# Fitting a minibinder to the helices of an Fe2OG dioxygenase

How does a small protein hold on to a surface that is partly greasy and partly charged? This site, on an Fe2OG dioxygenase domain-containing protein from Pseudomonadota, is largely helical. It mixes aromatic rings and glycines with threonines, glutamates and an arginine, so a binder must cover nonpolar surface without stranding polar groups.

Target sequence: MKLSGDYHGEGYALLQGLITPATARELLGAVKASLDEVSTAAQDHMLDAAVLKRPTYAAYGPNHRVLSGFHWGLTPAVADLVQRELAPTYSYFRVYRGGDVCLVHSDREACEHSLSLTLGYSDGKPWPLDLSRRRLQGVEKTSADFGEDEYSAVSMNVGDAVLYQGIRYRHGRVTPNPNRWSAHIFLHWVDASGLFAGEAFARAPTRQAVDFDLA

Starting binder sequence: DFVKKLFKLFDQMYKLASEVNKKDIKEQKKFALENLEAMEDILKKFKKEYKNMPEEEKAVADQVKDLMKGLIKQFKKVLARRFGDLEILKN

Structure prediction before any mutation:
Amino acid sequence: MKLSGDYHGEGYALLQGLITPATARELLGAVKASLDEVSTAAQDHMLDAAVLKRPTYAAYGPNHRVLSGFHWGLTPAVADLVQRELAPTYSYFRVYRGGDVCLVHSDREACEHSLSLTLGYSDGKPWPLDLSRRRLQGVEKTSADFGEDEYSAVSMNVGDAVLYQGIRYRHGRVTPNPNRWSAHIFLHWVDASGLFAGEAFARAPTRQAVDFDLA
Amino acid sequence: DFVKKLFKLFDQMYKLASEVNKKDIKEQKKFALENLEAMEDILKKFKKEYKNMPEEEKAVADQVKDLMKGLIKQFKKVLARRFGDLEILKN
Repeated sequence: MKLSGDYHGEGYALLQGLITPATARELLGAVKASLDEVSTAAQDHMLDAAVLKRPTYAAYGPNHRVLSGFHWGLTPAVADLVQRELAPTYSYFRVYRGGDVCLVHSDREACEHSLSLTLGYSDGKPWPLDLSRRRLQGVEKTSADFGEDEYSAVSMNVGDAVLYQGIRYRHGRVTPNPNRWSAHIFLHWVDASGLFAGEAFARAPTRQAVDFDLA
Repeated sequence: DFVKKLFKLFDQMYKLASEVNKKDIKEQKKFALENLEAMEDILKKFKKEYKNMPEEEKAVADQVKDLMKGLIKQFKKVLARRFGDLEILKN
């Protein structure tokens, strides 16, 4: 694994090769199998969101041990990278379709430290995660673009991750997904001794609450 | 196949960790320590399976092993905090 960027100074770091492409493929298969045990109908997993122009295929860690197990299993390594004692809050899986965007936004307090991991691209076309270079002074509205903010468009290959401070820096995916589909895991933590420690072990929001962005 | 077996072992390990909250508070510490021991036995079983694994699958197995170790470490940390017993963190 190769670490680059200044997580505390710039609000994100790139983790190239957090897992191998082979491991990402097997993990994606395990998540899909877990979803299929609940229902094989794709519509049963399509969830709307305010930051999305249409529903996406989604699932939350509490309902799927493979997601929660991965989240907990990765926690000590991420804590070492962040240089803080971390407590996991929730995990999340999402498949975007061709042409999808994610509007520019910031996250709730349970997402103080966040990781986005790319598990697959249908067409092998990296799709950037876009992160503002400006630290927020307060909550700002969801928007279609970064306005006057400078931002970094961070490309990930399969098995790469971005570790980011989603409550402090606005982020999104402002270019359309170039693949027919892309699959990602999101993991969230709080500083176990920090202002948001009360969010530790938070359940994933209800479908409606996570898709409150979401619908 | 062999990778599916490893993910089943990992699933069983997380299930053991997640089941502690289902017990009466008076029994939770004993149950949690028994489950921790069972989780460590799963890691031993994994290491035994690893010896016979085809080389092309060992890269995935190494990463699953690291996740299993991390899960055990995270579970120990939760237990030490919940029960006020720092001896759990040793080893």

The 91-residue binder meets the target through its first and third helices. Each round mutates the running best, initially the starting design. All structures here are computed, and every effect on binding is a prediction, not a measurement.

## Round 1: D11S/L67V/R81E

Binder Asp11 and Arg81 form salt bridges with target Arg65 and Glu85, while Leu67 rests on target Phe70, Gly73 and Leu74. What happens when all three change?

Prediction: The effect is about neutral, and the running best stays. Both bridges disappear, and Val67 keeps Phe70 and Gly73 but loses Leu74. The bridges seem dispensable, though new packing by binder Phe7 and Phe10 may compensate.

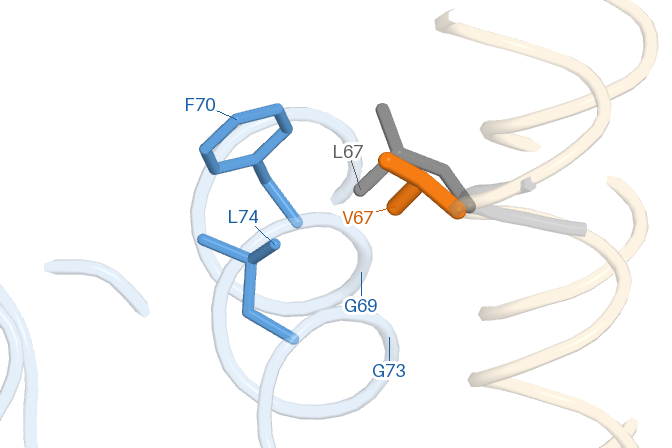
L67V beside target Gly69, Phe70, Gly73 and Leu74, with the old side chain gray, the new one orange and target residues blue. Each close-up shows one of several predicted models, with close polar atoms joined by dashes; the text follows the consensus of the predictions, so the two can differ.

## Round 2: D66N/L67D/K73R

Binder Asp66 grazes target Gly73, Leu67 covers the patch around target Phe70, and Lys73 leans on target Pro76. How do these substitutions fare?

Prediction: The effect is strongly negative, and the model cannot place the binder with confidence. Asp67 is the likeliest cause, since burying a carboxylate against nonpolar surface costs hydration that valine or leucine never has to give up.

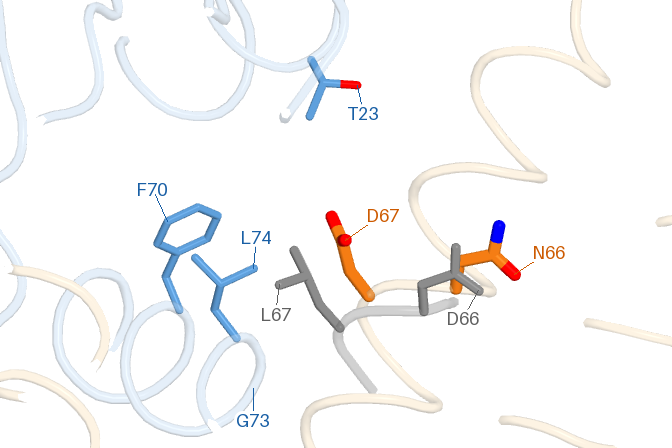
L67D and D66N, laid onto the earlier pose, near target Thr23, Phe70, Gly73 and Leu74.

## Round 3: F10N/V60E

Binder Phe10 lies over target Gly69 and Phe70, and Val60 against target Ala22 and Thr23. What do polar residues do here?

Prediction: A large negative effect accompanies a shifted pose. Asn10 hydrogen-bonds to the backbone of target Arg65, and Glu60 to Thr23, but Glu60 also approaches the like-charged target Glu26. The new bonds probably cannot repay the repulsion and lost packing.

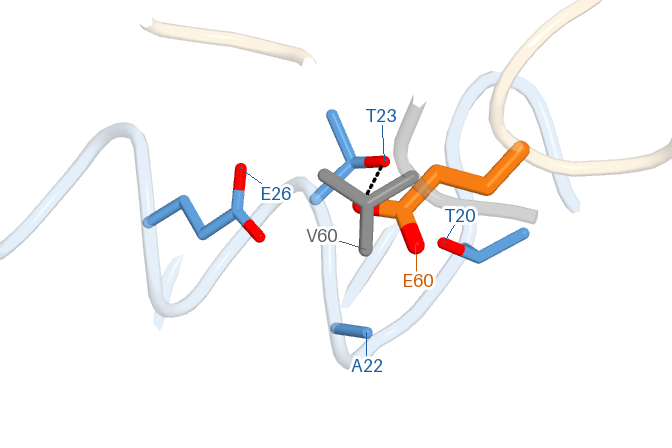
V60E with target Thr20, Ala22, Thr23 and Glu26.

## Round 4: V3Q/Q74E/V78A

Binder Val3 touches target Glu26. Gln74 lies against target Trp72, Thr75 and Pro76, and Val78 against Trp72 and Phe201. What follows from changing them?

Prediction: Little changes, so the running best stands. Gln3 and Glu74 keep their predecessors' partners, and Ala78 retains Trp72 while trading Phe201 for Phe212. Preserved packing plausibly explains the tolerance.

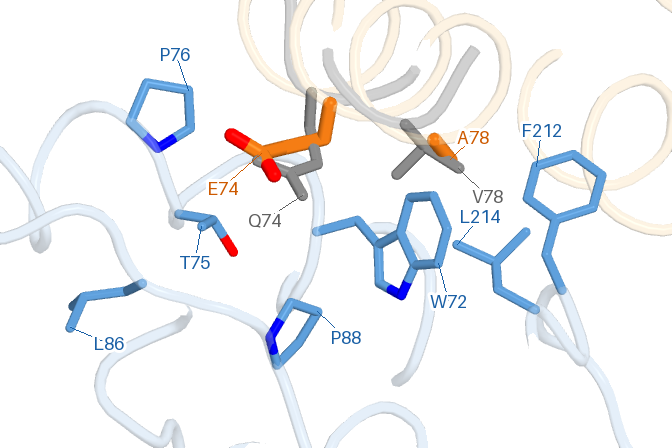
Q74E and V78A among target residues including Trp72, Thr75, Pro76 and Phe212.

## Round 5: V60T/K90N

Binder Val60 sits on target Ala22 and Thr23, whereas Lys90 has no lasting target contact. What does this pair of mutations do?

Prediction: The effect is negative. Thr60 hydrogen-bonds to target Thr20 and keeps Thr23, but leaves Ala22. Binder Gln63 moves its packing from Thr23 to Thr20, and the bridge from binder Arg81 to target Glu85 is lost. Asn90 remains out of contact, so together with round 3 this suggests that position 60 prefers a nonpolar side chain.

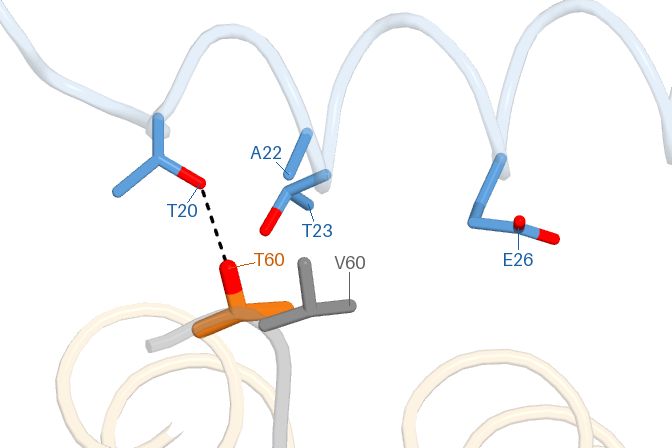
V60T with target Thr20, Ala22, Thr23 and Glu26.

## Round 6: K15E/Q74G/K77I

Binder Lys15 rests against target Arg65, Gln74 spans target Trp72, Thr75 and Pro76, and Lys77 has no stable partner. How does the interface respond?

Prediction: The result is strongly negative. Glu15 still packs against Arg65 without forming a salt bridge, Gly74 only brushes Trp72, and Ile77 grazes target Glu85. Glycine may be the main cost, as it removes packing and tends to loosen a helix.

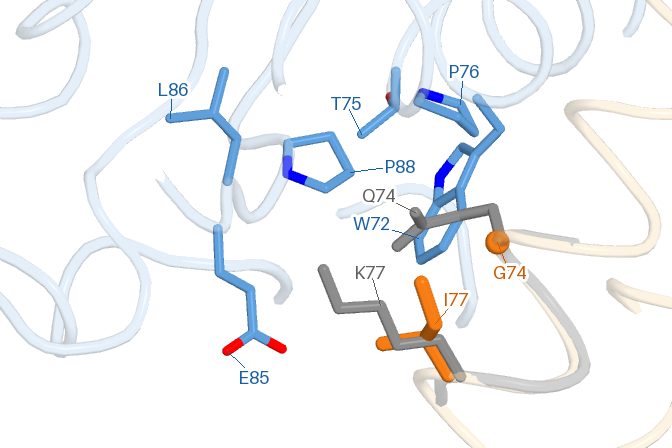
Q74G and K77I near target Trp72, Thr75, Pro76, Glu85, Leu86 and Pro88.

## Round 7: Q63I/G70F

Binder Gln63 packs against target Ile19 and Thr23, and hydrogen-bonds to Thr23 and to both the backbone and side chain of Thr20. Binder Gly70 lightly touches target Trp72, Gly73 and Pro76. What do hydrophobic replacements bring?

Prediction: No reliable pose emerges, and the effect is heavily negative. Isoleucine cannot supply the amide's hydrogen bonds, and phenylalanine may not fit where the helices approach closely. Either could be responsible.

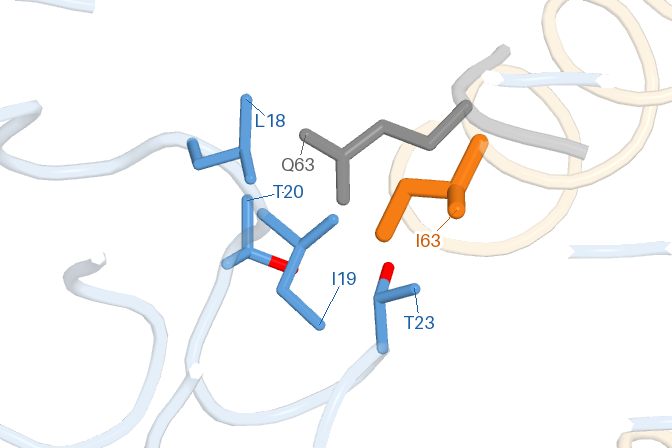
Q63I, laid onto the earlier pose, beside target Leu18, Ile19, Thr20 and Thr23.

## Round 8: V3G/Q63L/K77Y

Binder Val3 contacts target Glu26, Gln63 bonds to target Thr20 and Thr23, and Lys77 lacks a regular contact. Where does this combination lead?

Prediction: It has a large negative effect, and the binder shifts. Leu63 still packs on target Ile19 and Thr23, but the hydrogen bonds are gone. Gly3 hardly reaches Glu26, and Tyr77 only skims target Glu85 and Phe201. Both rounds that remove the Gln63 amide fare poorly, suggesting that packing alone is insufficient there.

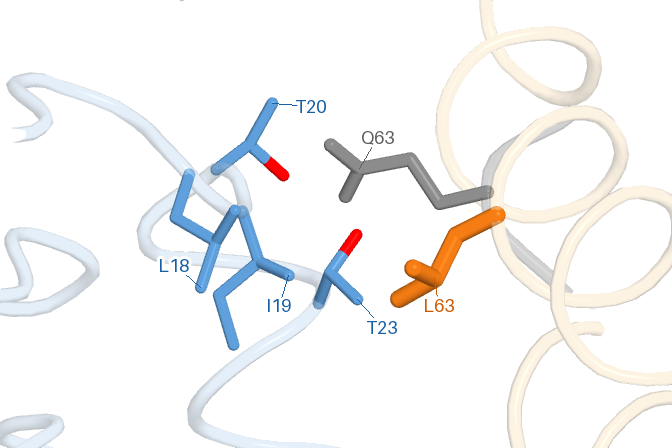
Q63L beside target Leu18, Ile19, Thr20 and Thr23.

## Round 9: F7H/D66Q/F75D

Binder Phe7 lies against target Glu26 and Leu27, while Asp66 and Phe75 just graze target Gly73 and Trp72, respectively. What is the effect of replacing them?

Prediction: It is sharply negative. In an altered pose, His7 lies on target Arg65, and Gln66 and Asp75 make no lasting contact. Binder Phe10 loses target Phe70, and Tyr14 loses Ser68 and Gly69. Histidine may be too polar for this seat, although Asp75 could also disturb the binder's fold.

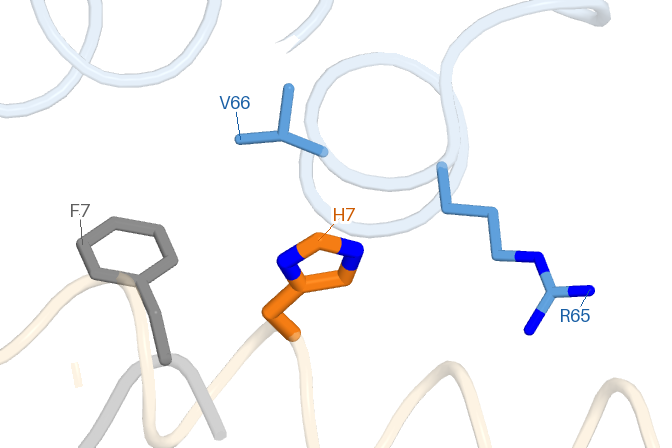
F7H near target Arg65 and Val66, with the old binder laid onto the new pose.

## Round 10: F7Y/K73E/R81A

Binder Phe7 contacts target Glu26 and Leu27, Lys73 meets target Pro76, and Arg81 pairs with target Glu85. What comes of adding a hydroxyl and changing the charges?

Prediction: A strongly negative effect results, with the binder displaced. Tyr7 hydrogen-bonds to the backbone of target Ala30 and packs on Val66, Glu73 keeps Pro76, and Ala81 loses its partner. Binder Phe10 and Tyr14 shed the same contacts as in round 9, hinting that a more polar ring at position 7 unseats the first helix.

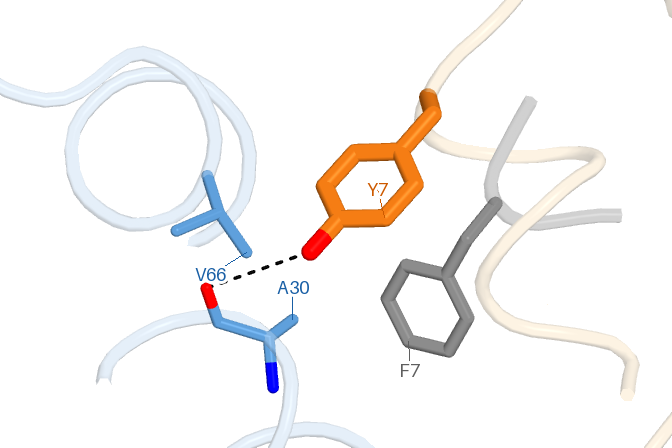
F7Y near target Ala30 and Val66, with the old binder laid onto the new pose.

## Round 11: A17V/K22Y

Neither binder Ala17, in the first helix, nor Lys22, in a loop, has a persistent target contact. What happens when both become bulkier?

Prediction: The effect is positive, and this design becomes the running best. Val17 and Tyr22 both pack against target Trp72. Covering more of its broad indole ring probably helps, though the two contributions cannot be separated.

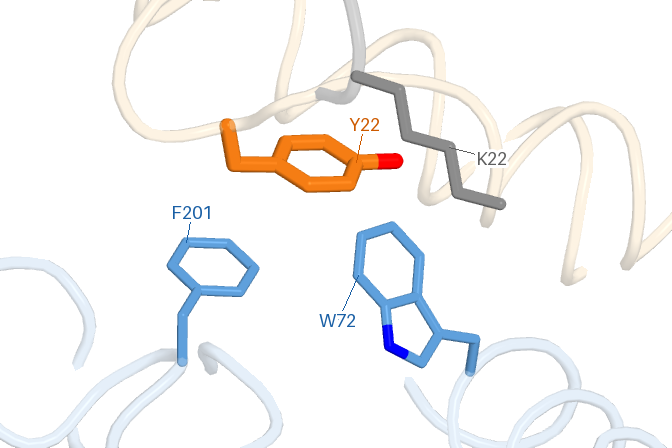
K22Y near target Trp72 and Phe201, with the old binder laid onto the new pose.

## Round 12: G70S/L71V/K73M

Binder Gly70 skims target Trp72, Gly73 and Pro76, Leu71 presses on Trp72, and Lys73 rests on Pro76. How does reshaping this stretch of the third helix turn out?

Prediction: The pose moves, and the effect is strongly negative. Ser70 packs on target Gly73 and Pro76 and hydrogen-bonds to the Gly73 backbone. Met73 keeps Pro76, but Val71 scarcely reaches Trp72. Added bulk at 70 and shorter reach at 71 may spoil a close fit.

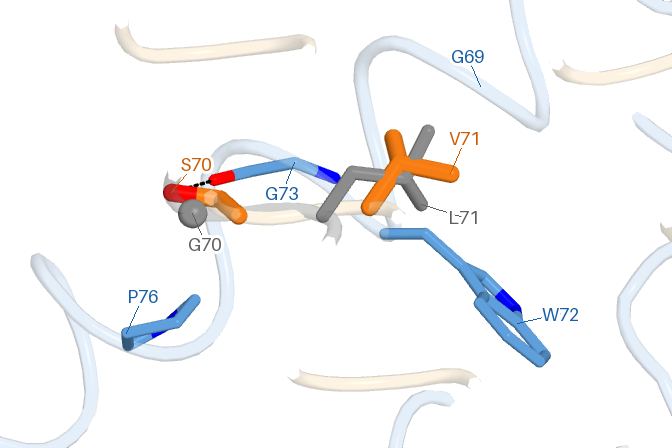
G70S and L71V with target Gly69, Trp72, Gly73 and Pro76.

## Round 13: F10L/D11A/E27G

Binder Phe10 covers target Gly69 and Phe70, Asp11 bridges to target Arg65, and Glu27 sits in a loop with no steady partner. What do smaller side chains do?

Prediction: Their effect is positive, and all three join the running best. Leu10 keeps both partners, Ala11 packs on target Arg65 and Val66, and Gly27 stays out of contact. Binder Phe7 gains target Thr23 and Val66, so the first helix may settle more snugly. No single mutation can be credited.

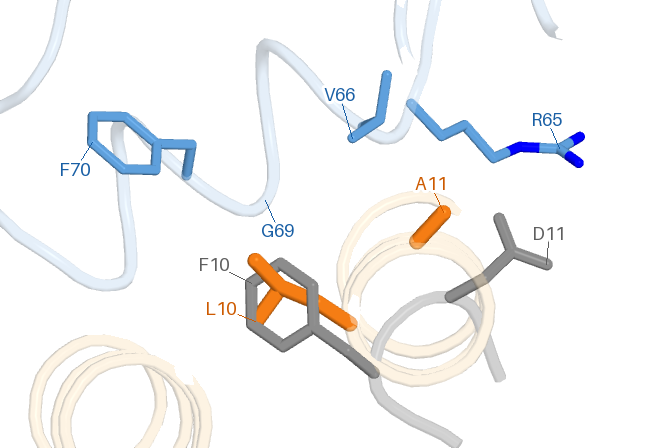
F10L and D11A against target Arg65, Val66, Gly69 and Phe70.

## Round 14: K4N/Q74L

Binder Lys4 packs against target Glu26 and forms a salt bridge with it, while Gln74 meets target Trp72, Thr75 and Pro76. What does exchanging them do?

Prediction: The effect is roughly neutral, leaving the running best unchanged. Asn4 only brushes Glu26, and Leu74 keeps Trp72 and Thr75 while swapping Pro76 for Pro88. Position 74 seems to need bulk more than a particular polarity.

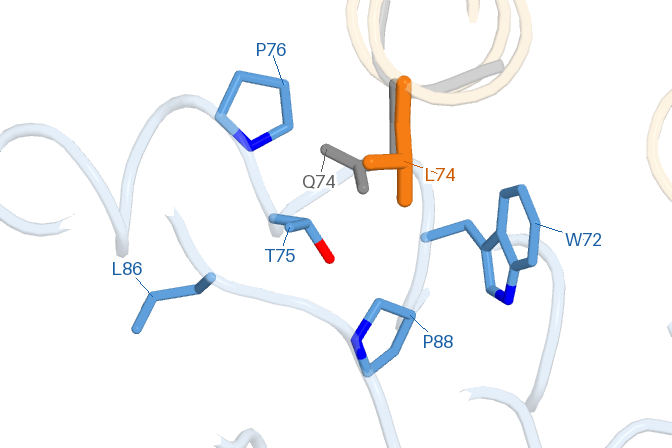
Q74L with target Trp72, Thr75, Pro76, Leu86 and Pro88.

## Round 15: F7V/E19Q/L71W

Binder Phe7 now touches target Thr23, Glu26, Leu27, Ala30 and Val66. Glu19 has no consistent contact, and Leu71 rests on target Trp72. How do these replacements fare?

Prediction: The effect is severely negative, with no trustworthy placement of the binder. Valine probably underfills the space Phe7 occupies, and tryptophan may crowd Trp72.

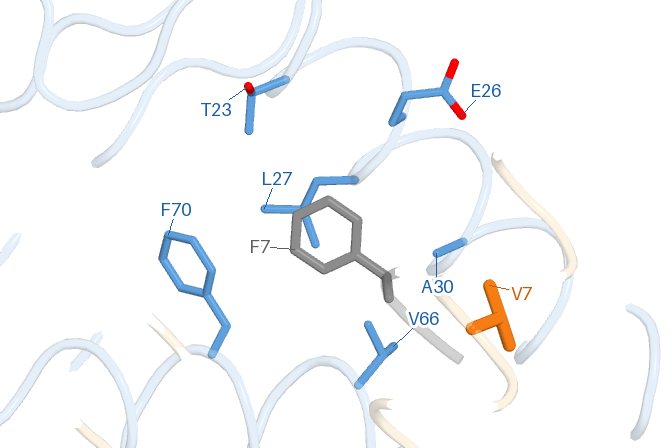
F7V, laid onto the earlier pose, among target Thr23, Glu26, Leu27, Ala30, Val66 and Phe70.

## What does this target want from a binder?

The best design overall comes from round 13 and carries F10L/D11A/A17V/K22Y/E27G. It is predicted to bind better than the start, with a confidently modeled interface, although Tyr22 is no longer among its steady contacts.

Final binder sequence: DFVKKLFKLLAQMYKLVSEVNYKDIKGQKKFALENLEAMEDILKKFKKEYKNMPEEEKAVADQVKDLMKGLIKQFKKVLARRFGDLEILKN

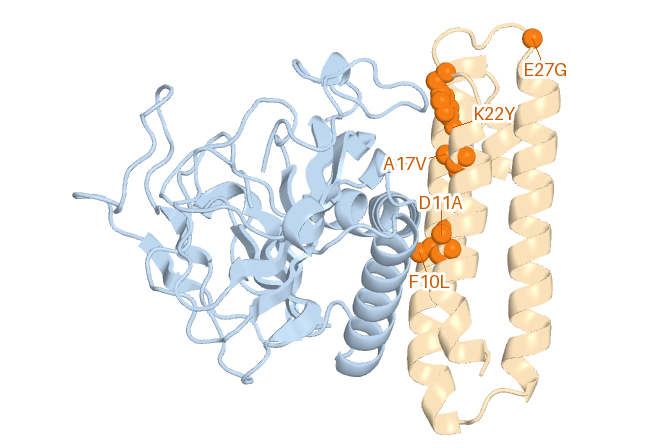
The final complex, with the target pale blue, the binder pale orange and side chains that differ from the start as orange spheres.

The predictions favor a closely fitted, mostly nonpolar interface. On the binder's first helix, that means phenylalanine at 7, leucine at 10 over target Gly69 and Phe70, and alanine at 11. Target Trp72 is covered by binder Tyr14, which is never varied, along with Val17, Leu71 and Val78.

On the third helix, they favor valine at 60, leucine or valine at 67, glycine at 70 and a substantial side chain at 74. Gln63 appears to be the key polar residue, bonding to target Thr20 and Thr23, whereas the salt bridges from positions 4, 11 and 81 look expendable.

They argue against polar residues at 10, 60 and 67, hydrophobic replacements at 63, glycine at 74, and the substitutions tried at 7, 70 and 71. Since every round changes several residues, these preferences remain inferences.